The target was the UPF0102 protein DHV25_02335, from the Parcubacteria group.

Target sequence: MRLATRSASLPTCETYYQALGRIGERIAFDFVRQHGYEVVDQHVTAREGELDLIALDQGEFVFIEVKTRRSRLFGEPEYALTPFKLQRIRRAIAKYVQRHGIINQPYRLDCICIVISHFRSDVRHYIGCG

Starting binder: MDIYDLLTPEQRKFVDMTPEEFYEYIKNNPELQEVAANPKKIDKLSEELLLLFAIMMMNFKDRYPEEFAKLQ

Every structure and every change in binding described here was predicted by computer, and none was measured in the lab.

We began with L50A, in the binder's fifth helix, and it scored above the starting design. Leu50 had rested against the target's Arg22, and alanine kept that contact with only a methyl group. Nearby, the binder's Pro39 picked up the target's Gln18, while its Ile42 let go of it. The smaller side chain may have let the helices settle together more comfortably. L50A was carried forward, and this design became the incumbent, the best so far.

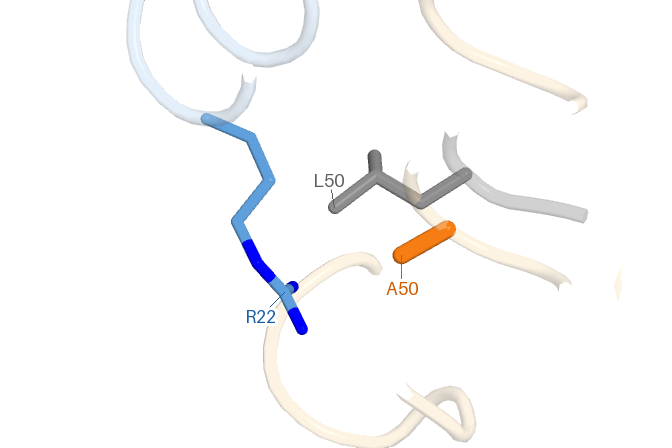
L50A beside the target's Arg22, with the old side chain in gray, the new one in orange and the target in blue. Each close-up shows one of several predicted models, with close polar atoms joined by dashes; the text counts only contacts that most of the models share.

Round two tried L6D, in the loop near the binder's N-terminus, and it scored below the incumbent. Leucine had lain against the target's Arg26, whereas aspartate only grazed it. You might expect an acid to pair with that arginine, but no salt bridge appeared. This spot probably wanted nonpolar surface against the long stalk of the arginine, so Leu6 stayed.

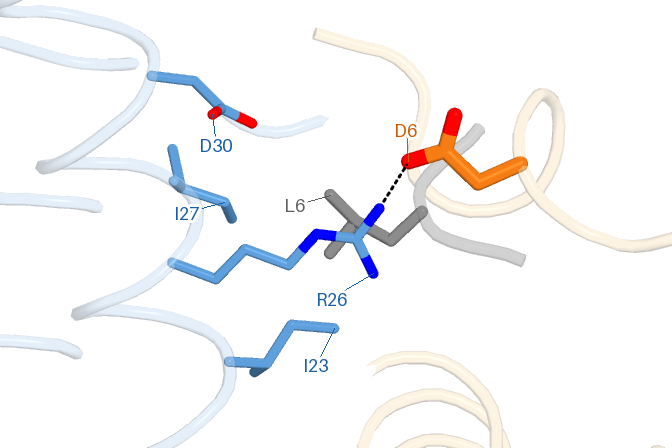
L6D with the target's Ile23, Arg26, Ile27 and Asp30.

In the same loop, Y4L made the design more likely to bind, by the model. Tyrosine and leucine both sat against the target's Phe119, so an aromatic ring was not needed for that contact. Elsewhere, a hydrogen bond between the binder's Met1 and the target's Ser121 was lost. The contacts did not explain the gain, but Y4L joined the incumbent.

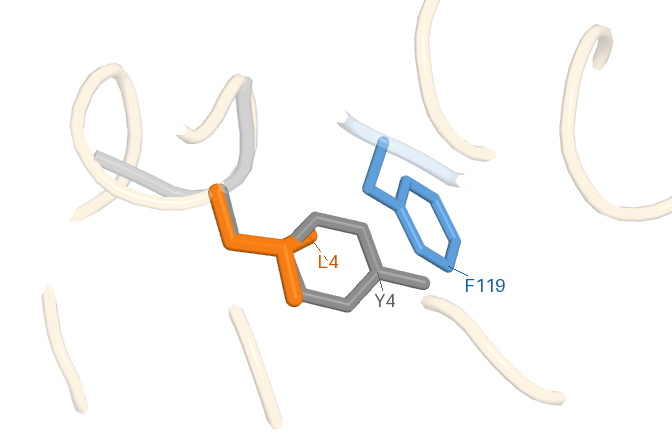
Y4L next to the target's Phe119.

Next came F22M with M57Q, a pair that scored below the incumbent. Position 22, in the binder's second helix, only brushed the target's Pro11 with either side chain. In the fifth helix, Met57 had reached the target's Pro11, Thr15, Tyr16 and Ala19, and glutamine kept just Tyr16 and Ala19. A polar amide plausibly suited that largely nonpolar patch less well than methionine, although the round could not separate the two mutations. Both were dropped.

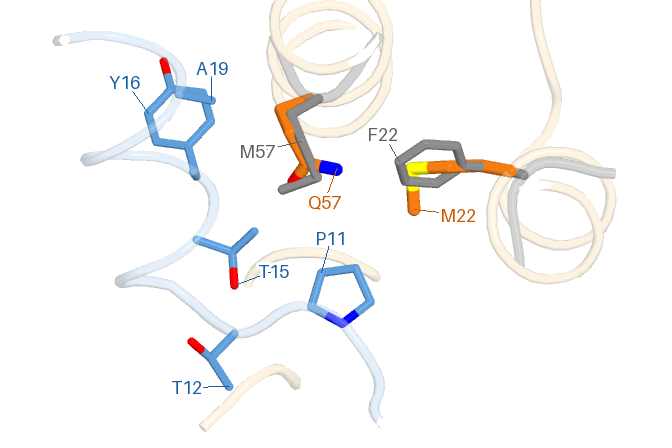
M57Q and F22M with the target's Pro11, Thr12, Thr15, Tyr16 and Ala19.

With I3V, the design scored about level with the incumbent. Ile3 had spread from the binder's N-terminal loop across the target's Ile23, Ile27, Ile116, Phe119 and Ser121. Valine touched only Phe119, but it preserved the hydrogen bond between its own backbone and that of Phe119. This suggested that the anchor on Phe119 mattered more than the wider reach. With nothing gained, Ile3 remained.

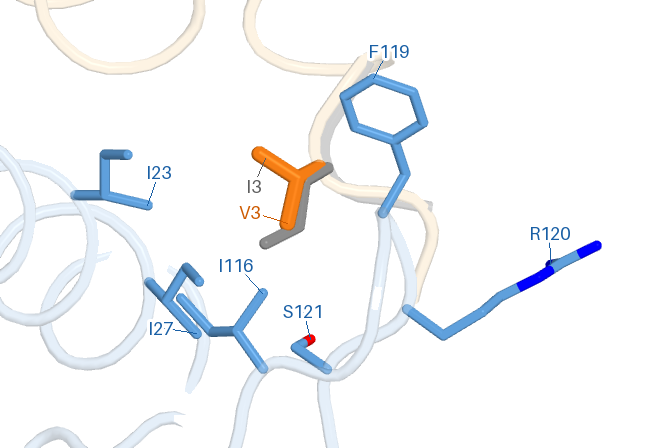
I3V among the target's Ile23, Ile27, Ile116, Phe119, Arg120 and Ser121.

Round six returned to position 6 with L6H, which the model judged less likely to bind. Histidine made no lasting contact where leucine had met the target's Arg26, and the binder's Met1 lost its backbone pairing with the target's Ser121. Like aspartate, histidine is more polar than leucine, and it too seemed a poor way to hold this loop down. The incumbent stood.

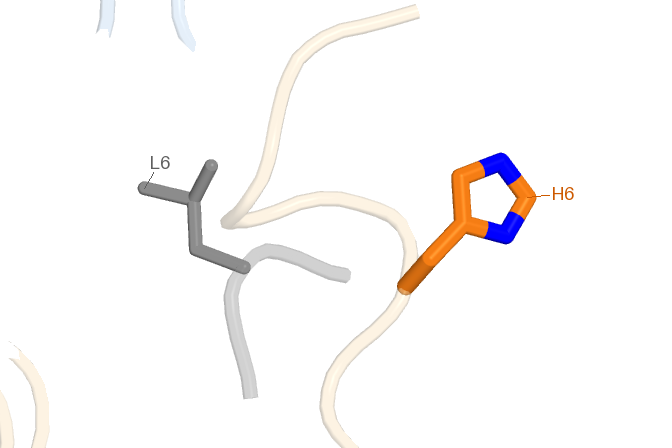
L6H, with the old binder laid onto the new pose and no target residue near enough to draw.

Then L6F and I42Y went in together, and they scored above the incumbent. Phe6 kept the contact with the target's Arg26 and extended it to Ile23 and Ile27, which fitted the idea that this position preferred a nonpolar side chain. In the binder's fourth helix, Ile42 had touched the target's Ala19 and Arg22, with a backbone hydrogen bond to the arginine. Tyr42 gave up that bond but lay along Thr15, Gln18, Ala19 and Arg22. Each ring covered more of the same target helix, and either or both could have supplied the gain. Both were carried forward.

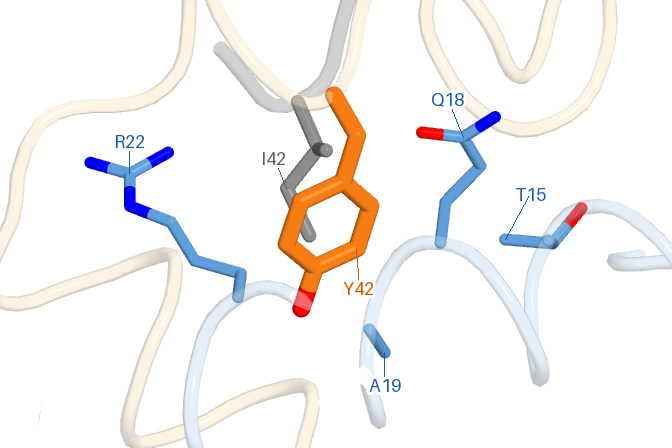
I42Y along the target's Thr15, Gln18, Ala19 and Arg22.

Another aromatic mutation, I55Y in the fifth helix, scored below this new incumbent. Tyrosine touched the same target residues as isoleucine had, Ile23 and Phe119, but the binder's Ile3 and Phe6 both came away from Ile23. The ring may have crowded its neighbors in a space that was already well filled. Ile55 was retained.

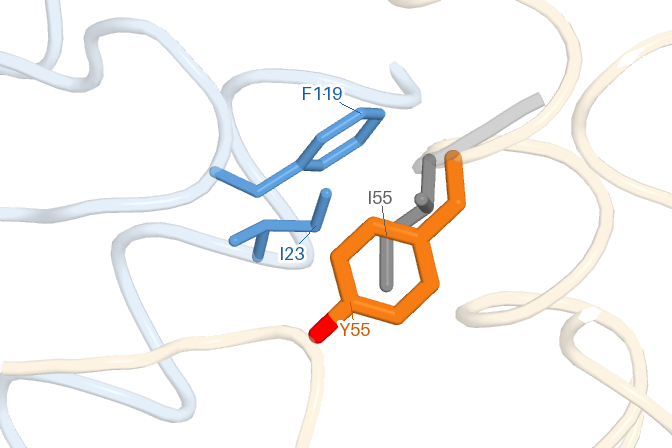
I55Y between the target's Ile23 and Phe119.

K27S, in the second helix, left the design about as likely to bind, by the model. Lysine had leaned on the target's Ala8, in a loop near the target's N-terminus, and the shorter serine scarcely reached it. That contact apparently contributed little, and the incumbent was unchanged.

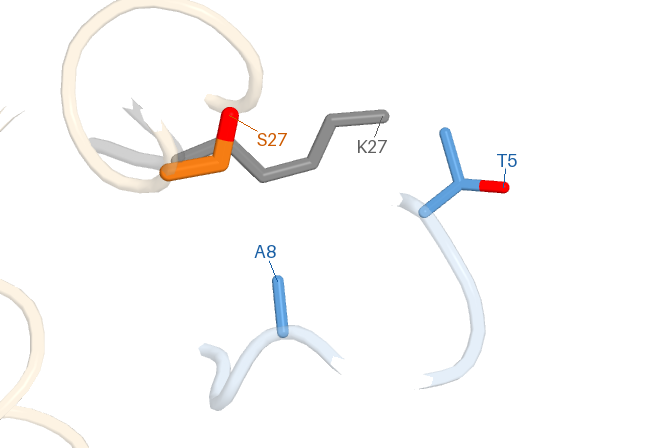
K27S near the target's Thr5 and Ala8.

Round ten combined I3K with M58Y and scored far below the incumbent. The model could not place this binder with any confidence, so there were no new contacts to trust. Before, Ile3 had met the target's Ile23 and Phe119, while Met58, in the fifth helix, had nestled among the target's Tyr16, Leu20, Ile23, Arg70 and Ile116. A charge on a greasy patch could have done the damage, as could a rigid ring in place of a flexible chain. Neither mutation was kept.

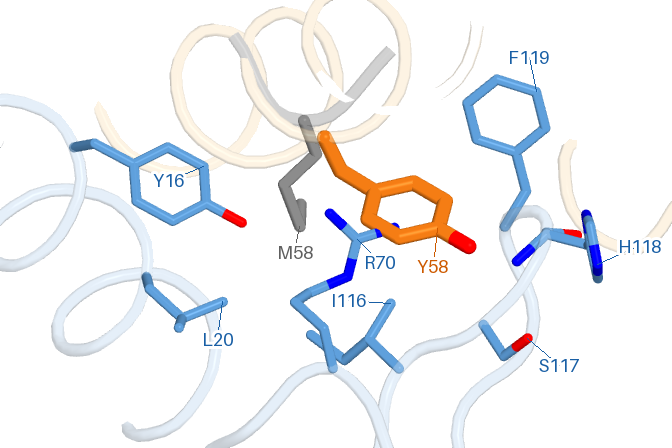
M58Y laid onto the earlier design's pose, with the target's Tyr16, Leu20, Arg70, Ile116 and Phe119 among the residues shown.

D2Y with I55W was also much less likely to bind, by the model. In the N-terminal loop, Asp2 had hardly met the target, whereas Tyr2 lay against the target's Phe119 and Arg120 and formed a hydrogen bond with the arginine. Trp55 kept Phe119 but lost the target's Ile23, as did the binder's Ile3 and Phe6. That echoed I55Y and pointed toward crowding at position 55, though Tyr2 could not be cleared of blame. The pair was discarded.

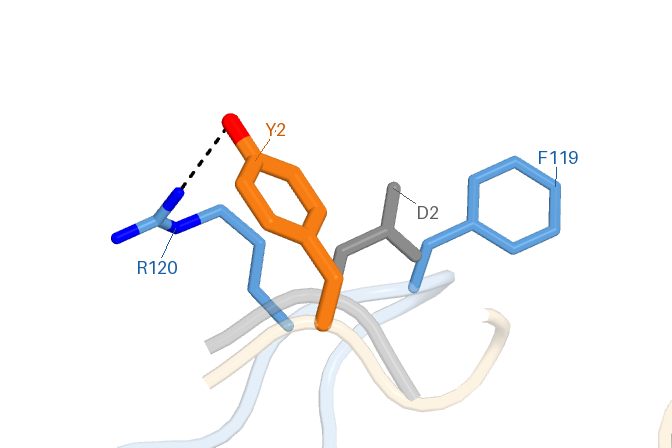
D2Y against the target's Phe119 and Arg120.

Two alanines grew next, in A36W and A54I, and the result scored far below the incumbent. In the third helix, Trp36 kept the alanine's contacts with the target's Ser9 and Leu10, added Pro11, and formed hydrogen bonds to that loop's backbone. In the fifth helix, Ile54 added the target's Tyr16 and Leu20 to Ala19 and Ile23. Meanwhile the binder's Ile26 lost the target's Pro11, and its Ile3 lost Ile23. One or both larger side chains may have disturbed a close fit, a reminder that extra contacts need not mean a better design. Both alanines stayed.

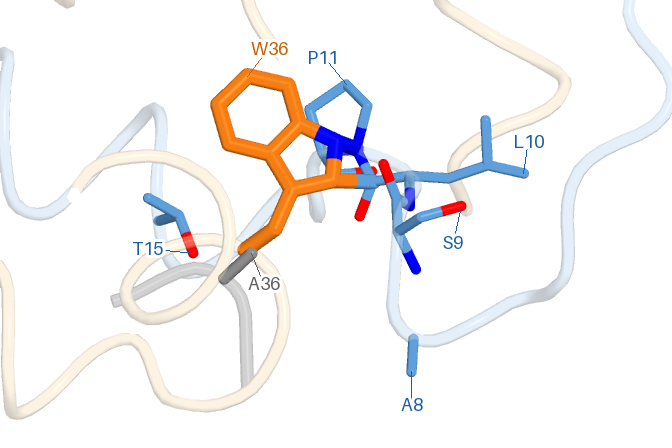
A36W with the target's Ala8, Ser9, Leu10, Pro11 and Thr15.

D43A, in the fourth helix, scored much the same as the incumbent. Asp43 had formed a salt bridge with the target's Arg22 in the starting design, but by now it only skimmed that residue, and alanine made no stable contact. There was seemingly little left to lose, and the mutation was not adopted.

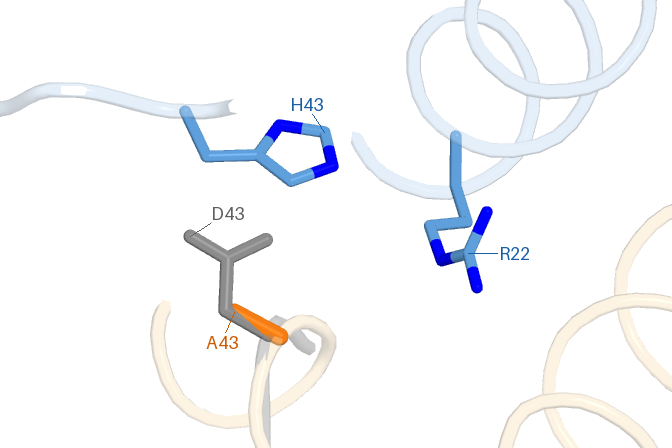
D43A with the target's Arg22 and His43.

Pairing K27N with Q33M again gave a design that scored on a par with the incumbent. Asn27 gave up the target's Ala8 and only brushed Arg6 and Ser9. In the third helix, Gln33 had touched Ala8 and formed a hydrogen bond to the backbone of Ser9, and methionine lost both, keeping a faint touch on Ser9. As with K27S, this edge of the interface appeared forgiving. The incumbent held.

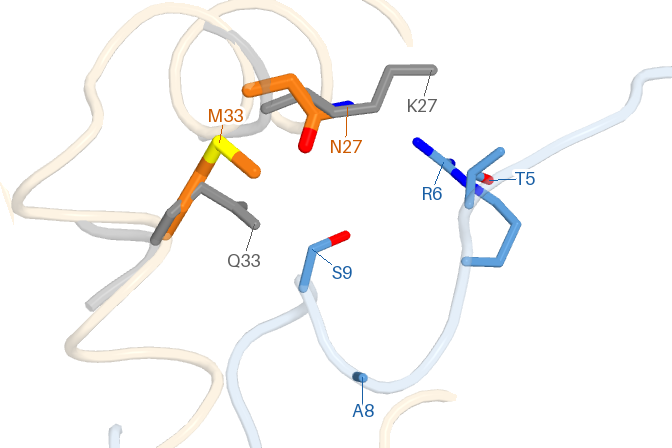
Q33M and K27N near the target's Thr5, Arg6, Ala8 and Ser9.

Y42K scored far below the incumbent. Where tyrosine had covered the target's Thr15, Gln18, Ala19 and Arg22, lysine found no steady partner, and the binder's Pro39 lost the target's Glu14. Isoleucine and tyrosine had both offered nonpolar surface here. Lysine offered less and brought a positive charge that Arg22 may have repelled. This single mutation showed that position 42 mattered, without settling how much it had contributed in round seven. Tyr42 stayed.

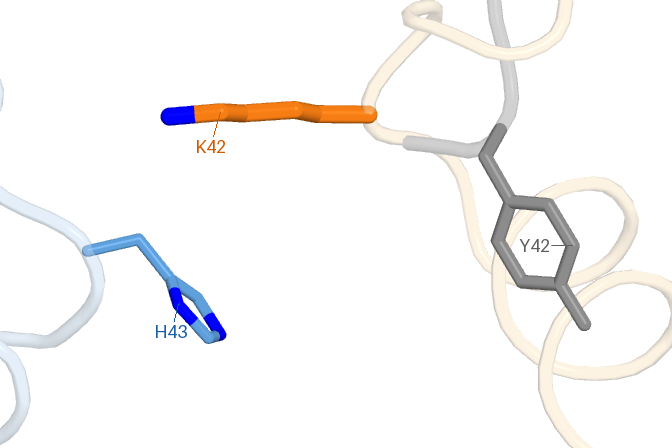
Y42K, with the old binder laid onto the new pose and the target's His43 drawn.

L45R, in the loop between the fourth and fifth helices, made binding far less likely, by the model. Leucine had only just reached the target's Arg22, and arginine made no persistent contact, so the direct contacts explained little. Farther away, the binder's Phe6 lost the target's Ile23, and its Lys27 and Gln33 lost Ala8. The new charge may have been unwelcome near Arg22, or leucine may have supported the binder's own fold. Leu45 was kept.

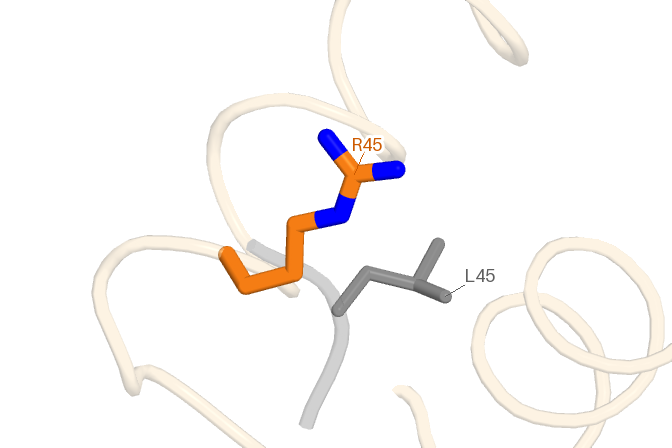
L45R, with the old binder laid onto the new pose and no target residue within drawing range.

With L51V, in the fifth helix, the design was neither clearly more nor less likely to bind, by the model. Leu51 had pressed against the target's Ile23 and Arg26, which the shorter valine only grazed. The binder's Phe6 also covered those residues in the incumbent, perhaps making the loss tolerable. Leu51 remained.

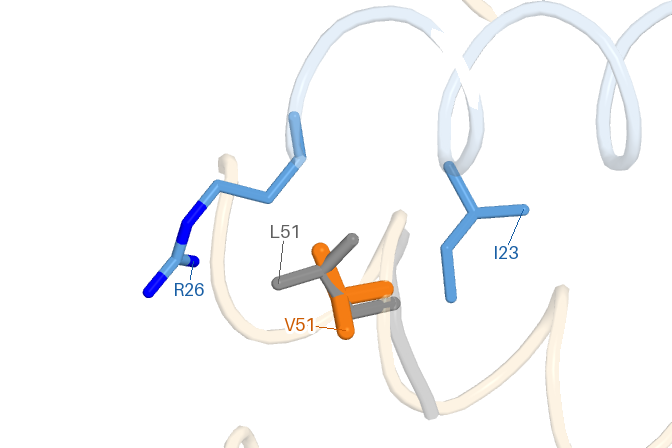
L51V facing the target's Ile23 and Arg26.

The best design overall was therefore the one from round seven, carrying Y4L, L6F, I42Y and L50A. It scored far above the starting design, and its interface was predicted with confidence.

Final binder: MDILDFLTPEQRKFVDMTPEEFYEYIKNNPELQEVAANPKKYDKLSEELALLFAIMMMNFKDRYPEEFAKLQ

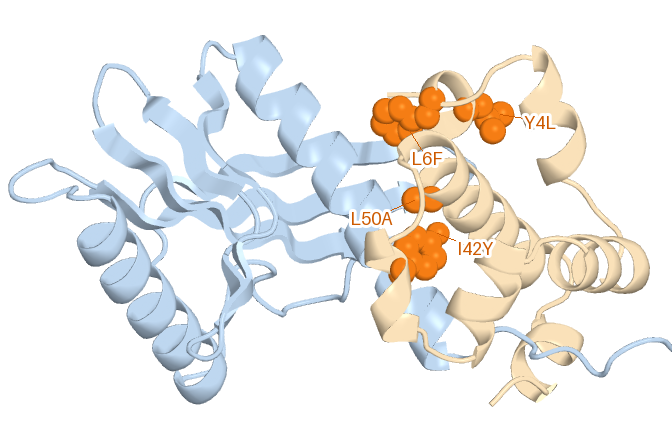
The whole final complex, with the target in pale blue, the binder in pale orange and the side chains that differ from the start as orange spheres.

So what did this target want? The predictions favored broad, mostly nonpolar coverage of its helix from Thr15 to Ile27. On the binder, that meant a nonpolar side chain at position 6 and a broad, uncharged one at 42, with phenylalanine and tyrosine the best combination tried. The fifth helix supplied a close fit, with small alanines at 50 and 54, an aliphatic residue at 55, and flexible methionines at 57 and 58, though the evidence for 54, 57 and 58 came only from paired mutations.

Around the target's Phe119, the predictions favored aliphatic residues at binder positions 3 and 4, with the backbone of position 3 hydrogen-bonded to the target. The best model also paired the binder's Glu47 with the target's Arg22 and Arg26, and its Asp62 with Arg70, though neither acid was tested. Binder positions 27, 33, 43 and 51 tolerated the changes tried. What the predictions argued against was a polar residue at 6, a positive charge at 42 or 45, a large ring at 55, and added bulk at 36 and 54 together.